# Fitting a two-helix minibinder to a catalase-related domain

The surface this binder covers is a mostly helical patch of a catalase-related domain-containing protein from Bacteroidota. Phenylalanines, leucines and a methionine fill its middle, with aspartates and lysines around the rim, and the 65-residue minibinder lays two helices across it. Every structure and binding effect described here is a computational prediction, not a measurement.

Target sequence: MTTVQQKITKPNDFKQAGDFYRSLSETDKASLIKNLSGDLAAVKNKDVARKMVGYFYLADADYGTRLAKALNFSREEVEALFRK

Starting binder: MSKDALDRILKKLVAHIPFFISIIQEIRDEIDDKDDEKKKKEYKEIIPLMASIFRDIIDIIIKNA

Predicted complex (target, then binder):
């Protein structure tokens, strides 16, 4: 059994990205989500896509939640990435 | 673009570098568990998409400078 430490050990790495997202107008947030979700939808390995959304979620919950919704990932799918 | 706007853009870009590195490391960890031929195929597919994802963020940083 292997301990996985790198997935949740750098909260400062996500805080600054989250701060930037939170500073955006609602219009800019919506535009960013539209563009990001379009690019993420092209990722064929959906395990990778879900993990990427998880990192956006760690930056800000709304950021990750909107991406998950736009990609038709369930909340349970994204939240499961932070549990085993 | 003014010098002040460029400085604000650069600061925001620098602030995202650890976030981008964390995403790159996660992708590497997910793909490197596979055999060499699967890794090569997956890297060829994911690298341009990763560049597009980072570009989306960079574009909005520039817009909000």
């Amino acid at each position: 059994m292997t301990t996985v430490q790198q997935k949740i050990t750098k909260p400062n790495d996500f805080k600054q990205a989250g701060d930037f997202y939170r500073s955006l107008s609602e219009t800019d947030k919506a535009s960013l989500i539209k563009n990001l979700s379009g690019d993420l939808a092209a990722v064929k390995n959906k395990d990778v896509a879900r993990k990427m959304v998880g990192y956006f979620y760690l930056a800000d919950a709304d950021y990750g939640t909107r991406l998950a919704k736009a990609l038709n990932f369930s909340r349970e799918e994204v939240e499961a990435l932070f549990r085993k | 673009m003014s010098k002040d706007a460029l400085d604000r853009i650069l600061k925001k870009l620098v602030a995202h570098i650890p976030f981008f590195i964390s995403i790159i490391q996660e992708i590497r960890d997910e793909i490197d568990d596979k055999d060499d031929e699967k890794k090569k195929k997956e890297y060829k597919e994911i690298i341009p998409l990763m560049a597009s994802i980072f570009r989306d963020i960079i574009d909005i940083i520039i817009k909000n400078a």

Each candidate is compared with the baseline, the best design so far. Mutations arrive in threes, so any explanation involving just one is an inference. Target residues are marked as such, and all others belong to the binder.

## Helix 2 and the acidic end of helix 1

Candidate 1 has phenylalanine in place of Glu42, leucine in place of Ile57 and aspartate in place of Lys63. Glu42 hydrogen-bonds to target Asn45, Ile57 rests against target Leu36 and Phe56, and Lys63 pairs with target Asp28. The result is expected to be a weaker binder. Both polar links vanish, and Leu57 shifts to target Phe20 and Leu32. Trading a lysine for an acid near an aspartate is a plausible cost.

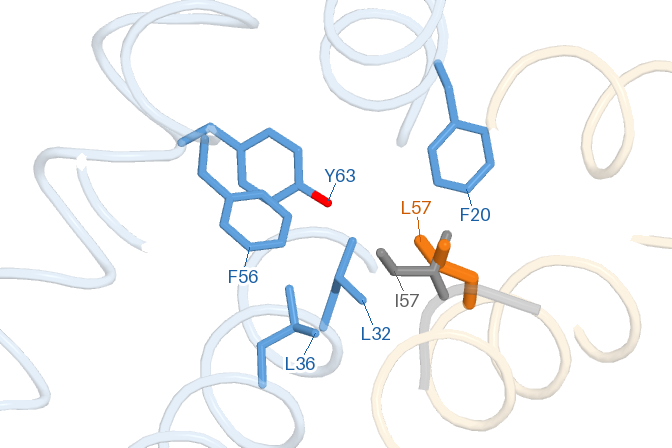
Leucine in place of Ile57 near target Phe20, Leu32, Leu36 and Phe56, with the old side chain gray, the new one orange and target residues blue. Throughout, dashed lines are the polar contacts of just the one model drawn; a bond that most other predictions lack is treated as absent in the text.

Candidate 2 puts histidine in place of Glu26, alanine in place of Glu30 and tyrosine in place of Asn64. Both glutamates form salt bridges with target Lys51, Glu26 also hydrogen-bonds to target Tyr55, and Asn64 meets target Leu24 and Asp28. The combination is predicted to be deleterious. Tyr64 keeps those neighbors and His26 still leans on target Tyr55, but both salt bridges are gone, which probably matters most.

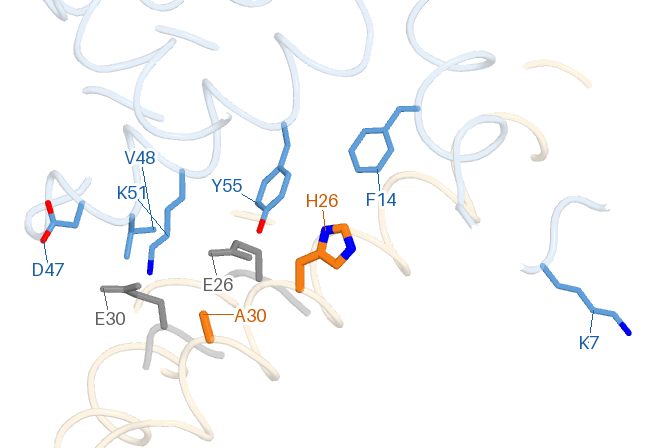
Histidine in place of Glu26 and alanine in place of Glu30, near target Val48, Lys51 and Tyr55.

In candidate 3 we have proline in place of Glu30, alanine in place of Ser52 and leucine in place of Ile57. The originals touch target Val48 and Lys51, Asp39 (faintly), and Leu36 and Phe56, respectively. These mutations are expected to reduce affinity. Ala52 settles against target Asp39, but Leu57 reaches only target Leu32. Pro30 loses the salt bridge and, lacking a backbone NH, may also disturb its helix.

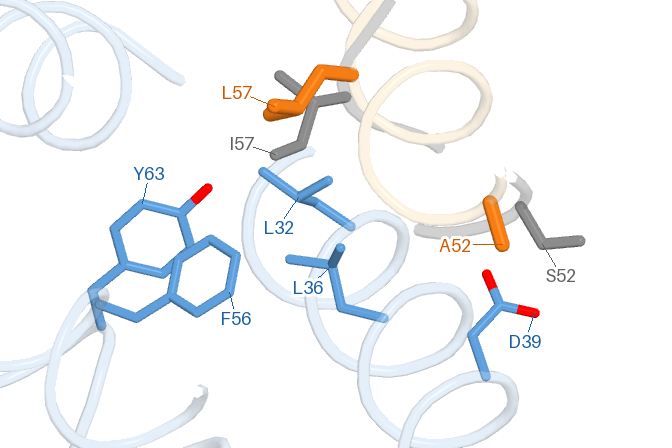
Leucine in place of Ile57 and alanine in place of Ser52, near target Leu32, Leu36, Asp39 and Phe56.

Candidate 4 carries isoleucine in place of Glu26, glutamine in place of Met50 and isoleucine in place of Asn64. That removes partners of target Lys51 and Tyr55, Met52 (a marginal contact), and Leu24 and Asp28. The set is predicted to be roughly neutral. Ile26 only grazes target Phe14 and Tyr55, Gln50 stays marginal, and Ile64 lies against target Asp28. A new backbone hydrogen bond from Phe19 to target Asp13 may compensate, or the Glu26 salt bridge may be dispensable while Glu30 remains.

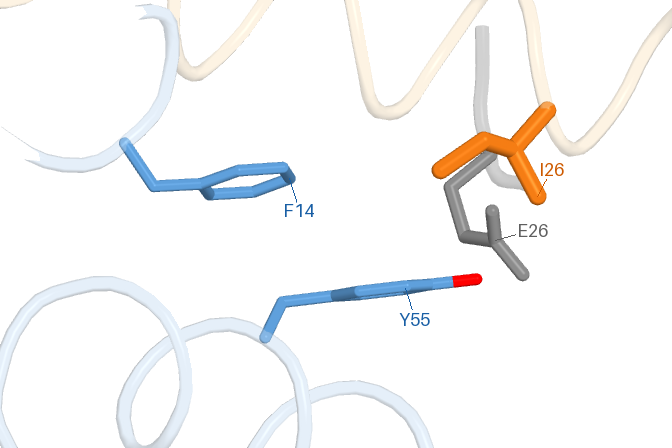
Isoleucine in place of Glu26 near target Phe14 and Tyr55, with the old binder overlaid on the new pose.

Candidate 5 uses isoleucine in place of Glu42, serine in place of Glu45 and tyrosine in place of Asp56. The glutamates bond to target Asn45 and Lys44, while Asp56 touches target Asn35 and Leu36 and sits near the like-charged target Asp39. It is inferior by the score. Tyr56 gains a hydrogen bond to that aspartate, but both polar links to the target loop disappear, perhaps outweighing the gain.

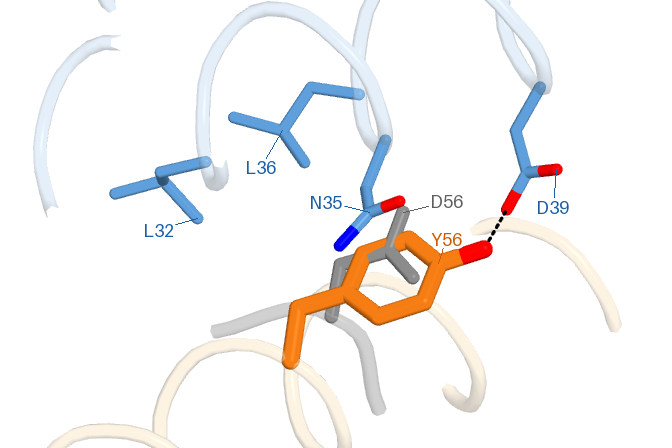
Tyrosine in place of Asp56, beside target Asn35, Leu36 and Asp39.

## Around target Phe14 and Phe20

Candidate 6 brings methionine in place of Ala15, methionine in place of Phe19 and arginine in place of Asp29. Ala15 touches only target Gln16, Phe19 contacts target Phe14, Ala17, Tyr55 and Phe56, and Asp29 has no regular partner. This one is expected to be a stronger binder, and all three mutations enter the baseline.

Met15 spreads over target Gln16, Asp19 and Phe20. Met19 keeps target Phe14 and Ala17 and makes a backbone hydrogen bond with target Asp13. The flexible methionines may let helix 1 seat more closely. Arg29 lands near the like-charged target Lys10, so it is a less obvious contributor.

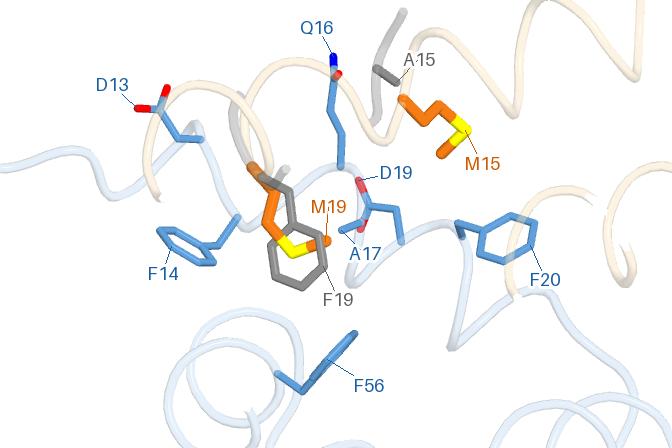
Methionine in place of both Phe19 and Ala15, near target Asp13, Phe14, Gln16, Ala17, Asp19 and Phe20.

Candidate 7 introduces aspartate in place of Glu26, alanine in place of Ile46 and phenylalanine in place of Ile60. In the current baseline these positions contact target Tyr55, Val48, and Leu24 and Leu32, respectively. The mutations are expected to enhance affinity, and all are carried forward.

Phe60 covers target Phe20, Leu24, Asp28, Ser31 and Leu32, suggesting that a flat ring fills this largely hydrophobic corner better than isoleucine. Asp26 keeps the hydrogen bond to target Tyr55 and restores a salt bridge to target Lys51, while Ala46 still reaches target Val48.

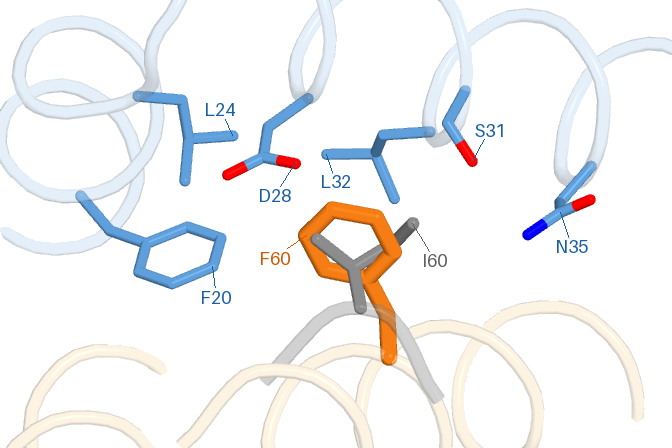
Phenylalanine in place of Ile60, among target Phe20, Leu24, Asp28, Ser31 and Leu32.

Candidate 8 has glycine in place of Ser22, aspartate in place of Glu42 and histidine in place of Arg55. Ser22 hydrogen-bonds to target Asp13 and touches target Phe14, Glu42 has a backbone-mediated bond to target Asn45, and Arg55 has no lasting contact. The prediction is that they are deleterious together. Gly22 loses the hydrogen bond and probably loosens the helix. Asp42 still bonds to target Asn45 but approaches the negative target Asp47.

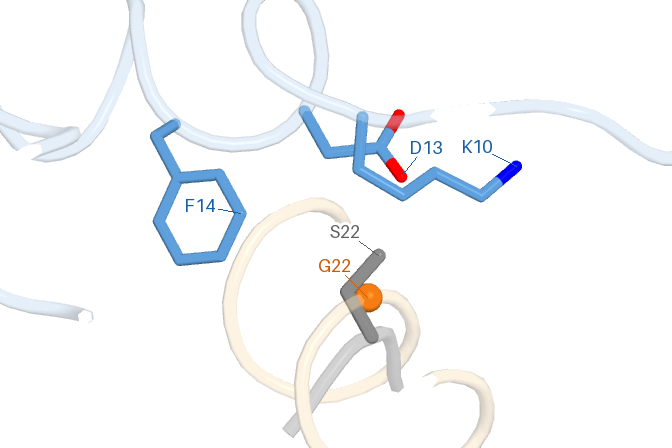
Glycine in place of Ser22, near target Asp13 and Phe14.

For candidate 9, the mutations are serine in place of Met19, valine in place of Ile23 and leucine in place of Glu42. Met19 lies against target Phe14, Ala17 and Phe56, Ile23 against target Phe14, Met52 and Tyr55, and Glu42 bonds to target Asn45. A weaker binder is expected. Val23 retains its neighbors, but Leu42 loses the bond. Ser19 keeps its backbone bond while losing target Ala17 and Phe56, which likely leaves hydrophobic space unfilled.

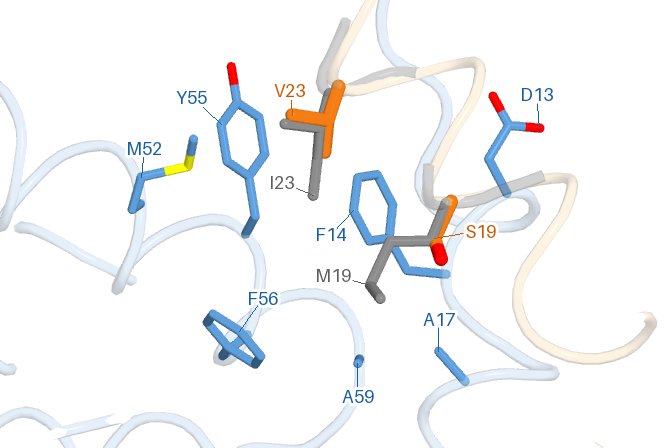
Serine in place of Met19 and valine in place of Ile23, near target Phe14, Ala17, Met52, Tyr55 and Phe56.

## The target's Leu32 corner and Val48 edge

Candidate 10 combines lysine in place of Met15, glutamate in place of Gln25 and alanine in place of Phe60. Gln25 has no consistent contact, while Met15 and Phe60 each cover several residues, including target Phe20. This is expected to reduce affinity sharply. Lys15 keeps only target Gln16, and Ala60 only target Phe20 and Leu32. Thinning the hydrophobic cover from both helices is the likely cause.

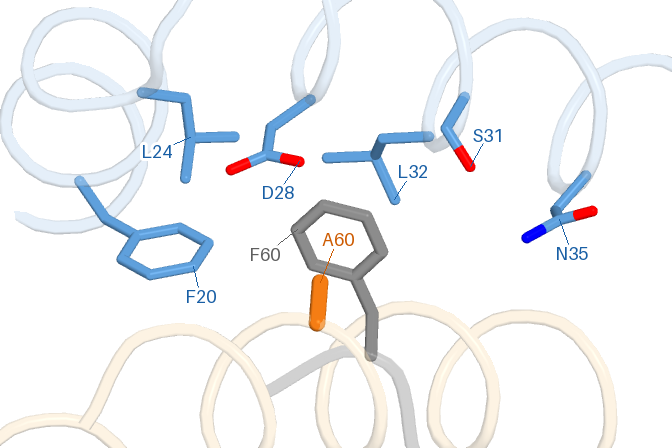
Alanine in place of Phe60, near target Phe20, Leu24 and Leu32.

Candidate 11 places glutamine in place of Glu30, phenylalanine in place of Glu42 and valine in place of Arg55. The glutamates engage target Lys51 and Asn45, and Arg55 engages nothing reliably. By the score, it is inferior to the baseline. Phe42 reaches target Val48 and Lys51, but Tyr43 and Ala46 lose target Val48, and uncharged Gln30 gives up the salt bridge. The new ring apparently cannot repay those losses.

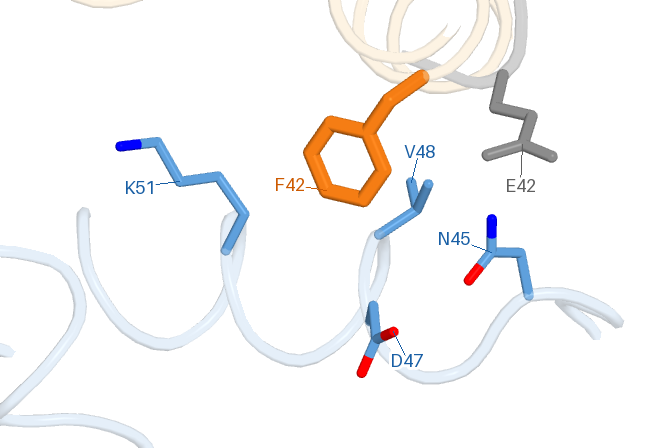
Phenylalanine in place of Glu42 near target Asn45, Val48 and Lys51, with the old binder overlaid on the new pose.

Candidate 12 has alanine in place of Asp56, leucine in place of Ile57 and leucine in place of Phe60. Asp56 is close to target Asp39, Ile57 contacts target Leu36 and Phe56, and Phe60 spans the corner. The set is predicted to be strongly deleterious. Ala56 removes a repulsion but makes little contact, and both leucines touch only target Leu32. Since they remain hydrophobic, shape seems to matter here.

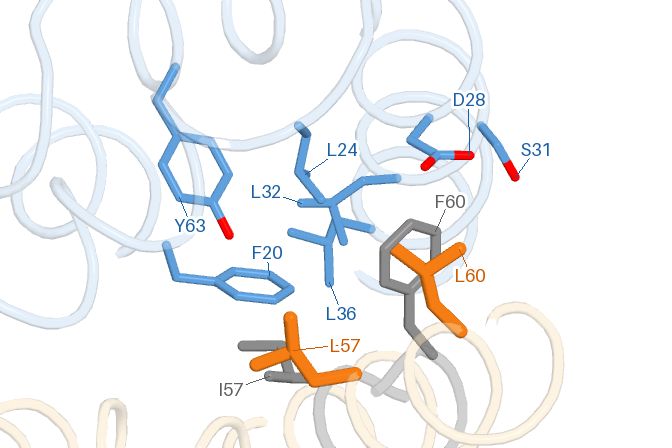
Leucine in place of both Phe60 and Ile57, near target Phe20, Leu24, Leu32 and Leu36.

Candidate 13 takes leucine in place of Tyr43, asparagine in place of Asp56 and glutamate in place of Phe60. Tyr43 touches target Val48, and the other two sit as just described. It is expected to be a weaker binder. Leu43 loses contact, and Glu60 brings negative charge near target Asp28. Still, Glu60 retains target Phe20, Leu24 and Leu32, Asn56 hydrogen-bonds to target Asp39, and Lys63 pairs with target Asp28, which may limit the damage.

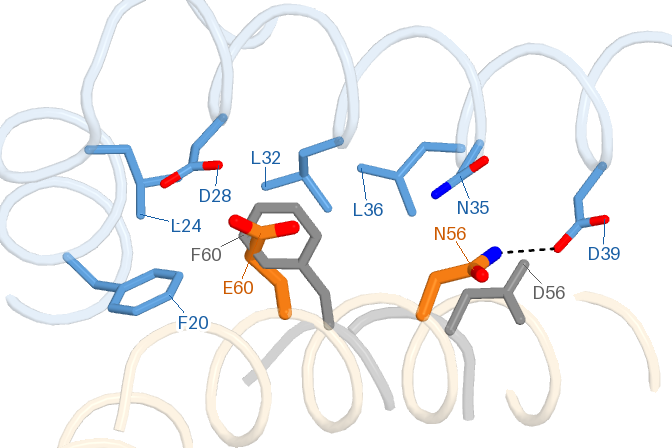
Glutamate in place of Phe60 and asparagine in place of Asp56, near target Phe20, Asp28, Leu32 and Asp39.

## The helix 1 face and the rim near target Asp39

Candidate 14 puts alanine in place of Met15, Ile27 and Glu45. Met15 covers target Gln16, Asp19 and Phe20, Ile27 brushes target Met52 and Tyr55, and Glu45 engages target Lys44 and the backbone of target Asn45. A much weaker binder is expected. Ala27 and Ala45 lose contact, while Ala15 loses only target Asp19. Met19, Ser22 and Ile23 also shed contacts, so helix 1 may be sitting less snugly.

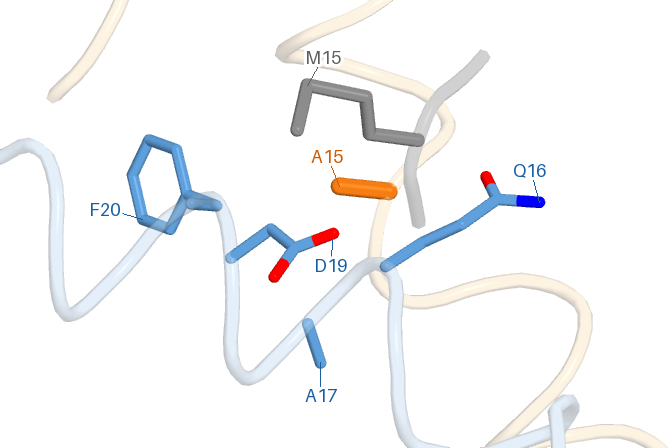
Alanine in place of Met15, beside target Gln16, Ala17, Asp19 and Phe20.

Candidate 15 has tyrosine in place of Asp26, phenylalanine in place of Leu49 and tryptophan in place of Phe60. Asp26 bonds to target Lys51 and Tyr55, Leu49 nestles among target Asp39, Leu40, Val43 and Met52, and Phe60 occupies the corner. This is predicted to be highly deleterious. The complex cannot be modelled reliably, so its contacts offer no explanation. Three larger aromatics might simply overfill the interface.

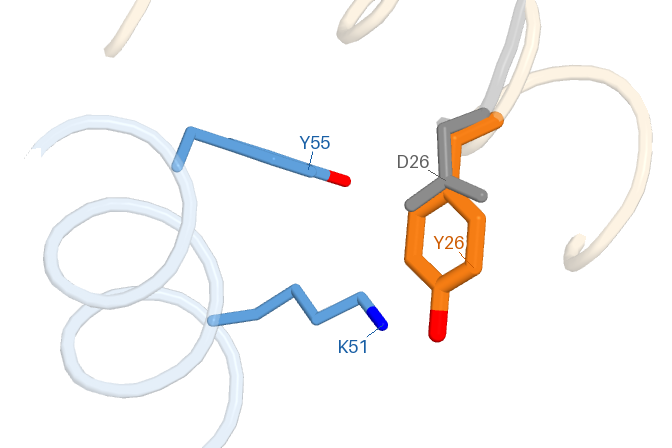
Tyrosine in place of Asp26 near target Lys51 and Tyr55, with the variant overlaid on the earlier design's pose.

Candidate 16 uses alanine in place of Met19, valine in place of Ile27 and glutamate in place of Leu49. Met19 reaches target Phe14, Ala17 and Phe56, Ile27 skims target Met52 and Tyr55, and Leu49 sits by target Leu40, Val43 and Met52. The mutations are expected to reduce affinity. Ala19 keeps target Phe14 and its backbone bond, and Val27 loses touch. Glu49 bonds to the backbone of target Lys44 but keeps only target Val43 of its old neighbors, probably a poor trade on a greasy patch.

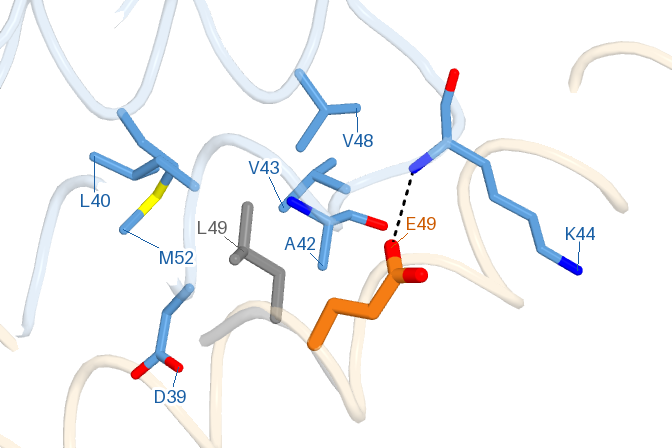
Glutamate in place of Leu49, near target Leu40, Val43, Lys44 and Met52.

Candidate 17 carries serine in place of Val14, lysine in place of Gln25 and threonine in place of Asp56. Val14 just grazes target Gln16, Gln25 has no regular partner, and Asp56 neighbors target Asp39. The outcome is predicted to be about neutral, so the baseline stays. Thr56 touches target Asn35 and Leu36 and hydrogen-bonds to target Asp39, but Ser22 loses its bond to target Asp13, possibly cancelling the benefit.

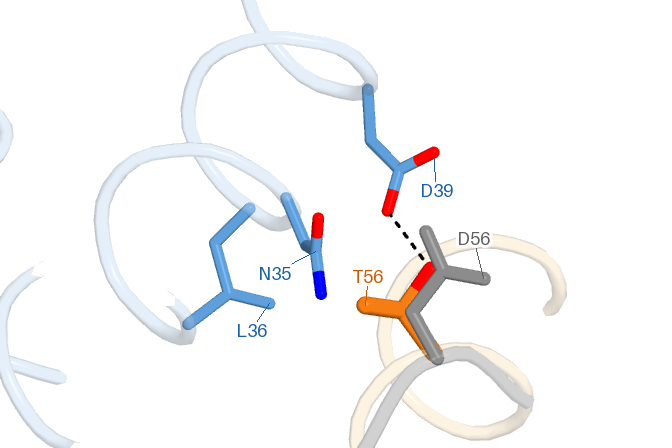
Threonine in place of Asp56, beside target Asn35, Leu36 and Asp39.

## The whole interface

The best design is candidate 7, which differs from the start by Met15, Met19, Asp26, Arg29, Ala46 and Phe60. It has a confidently predicted interface and is expected to be a much stronger binder than the starting design.

Final sequence: MSKDALDRILKKLVMHIPMFISIIQDIRREIDDKDDEKKKKEYKEAIPLMASIFRDIIDFIIKNA

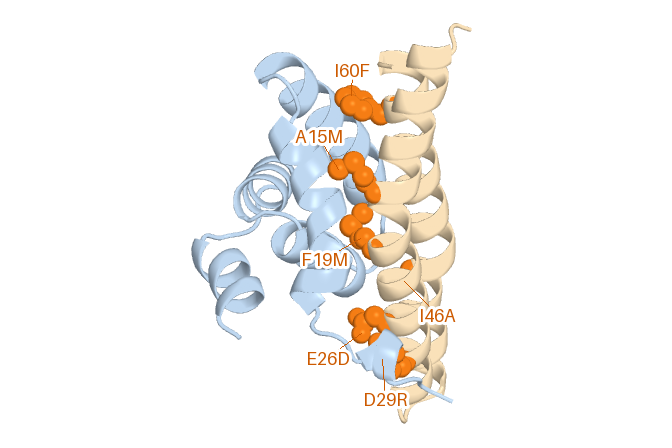
The final complex, with the target pale blue, the binder pale orange and side chains that differ from the start as orange spheres.

The predictions favor well-fitted hydrophobic side chains across the middle: methionines at 15 and 19 over target Phe20 and Phe14, Ile23 by target Met52, Leu49 and Ile53 by target Leu40, Ile57 on target Leu36 and Phe56, and phenylalanine at 60 in the corner by target Leu24 and Leu32.

At the rim, they favor acids facing target Lys51, with Glu30 better supported than an acid at 26. They also favor keeping Ser22 by target Asp13, and Glu42 and Glu45 along the target loop containing Lys44 and Asn45. Positions 14, 25 and 56 appear to allow some polar alternatives.

With the caveat that no mutation is tested alone, the predictions argue against small residues at 19, leucine at 57, replacing Met15 or Phe60, an acid at 49 or near target Asp28, and adding several bulky aromatics at once.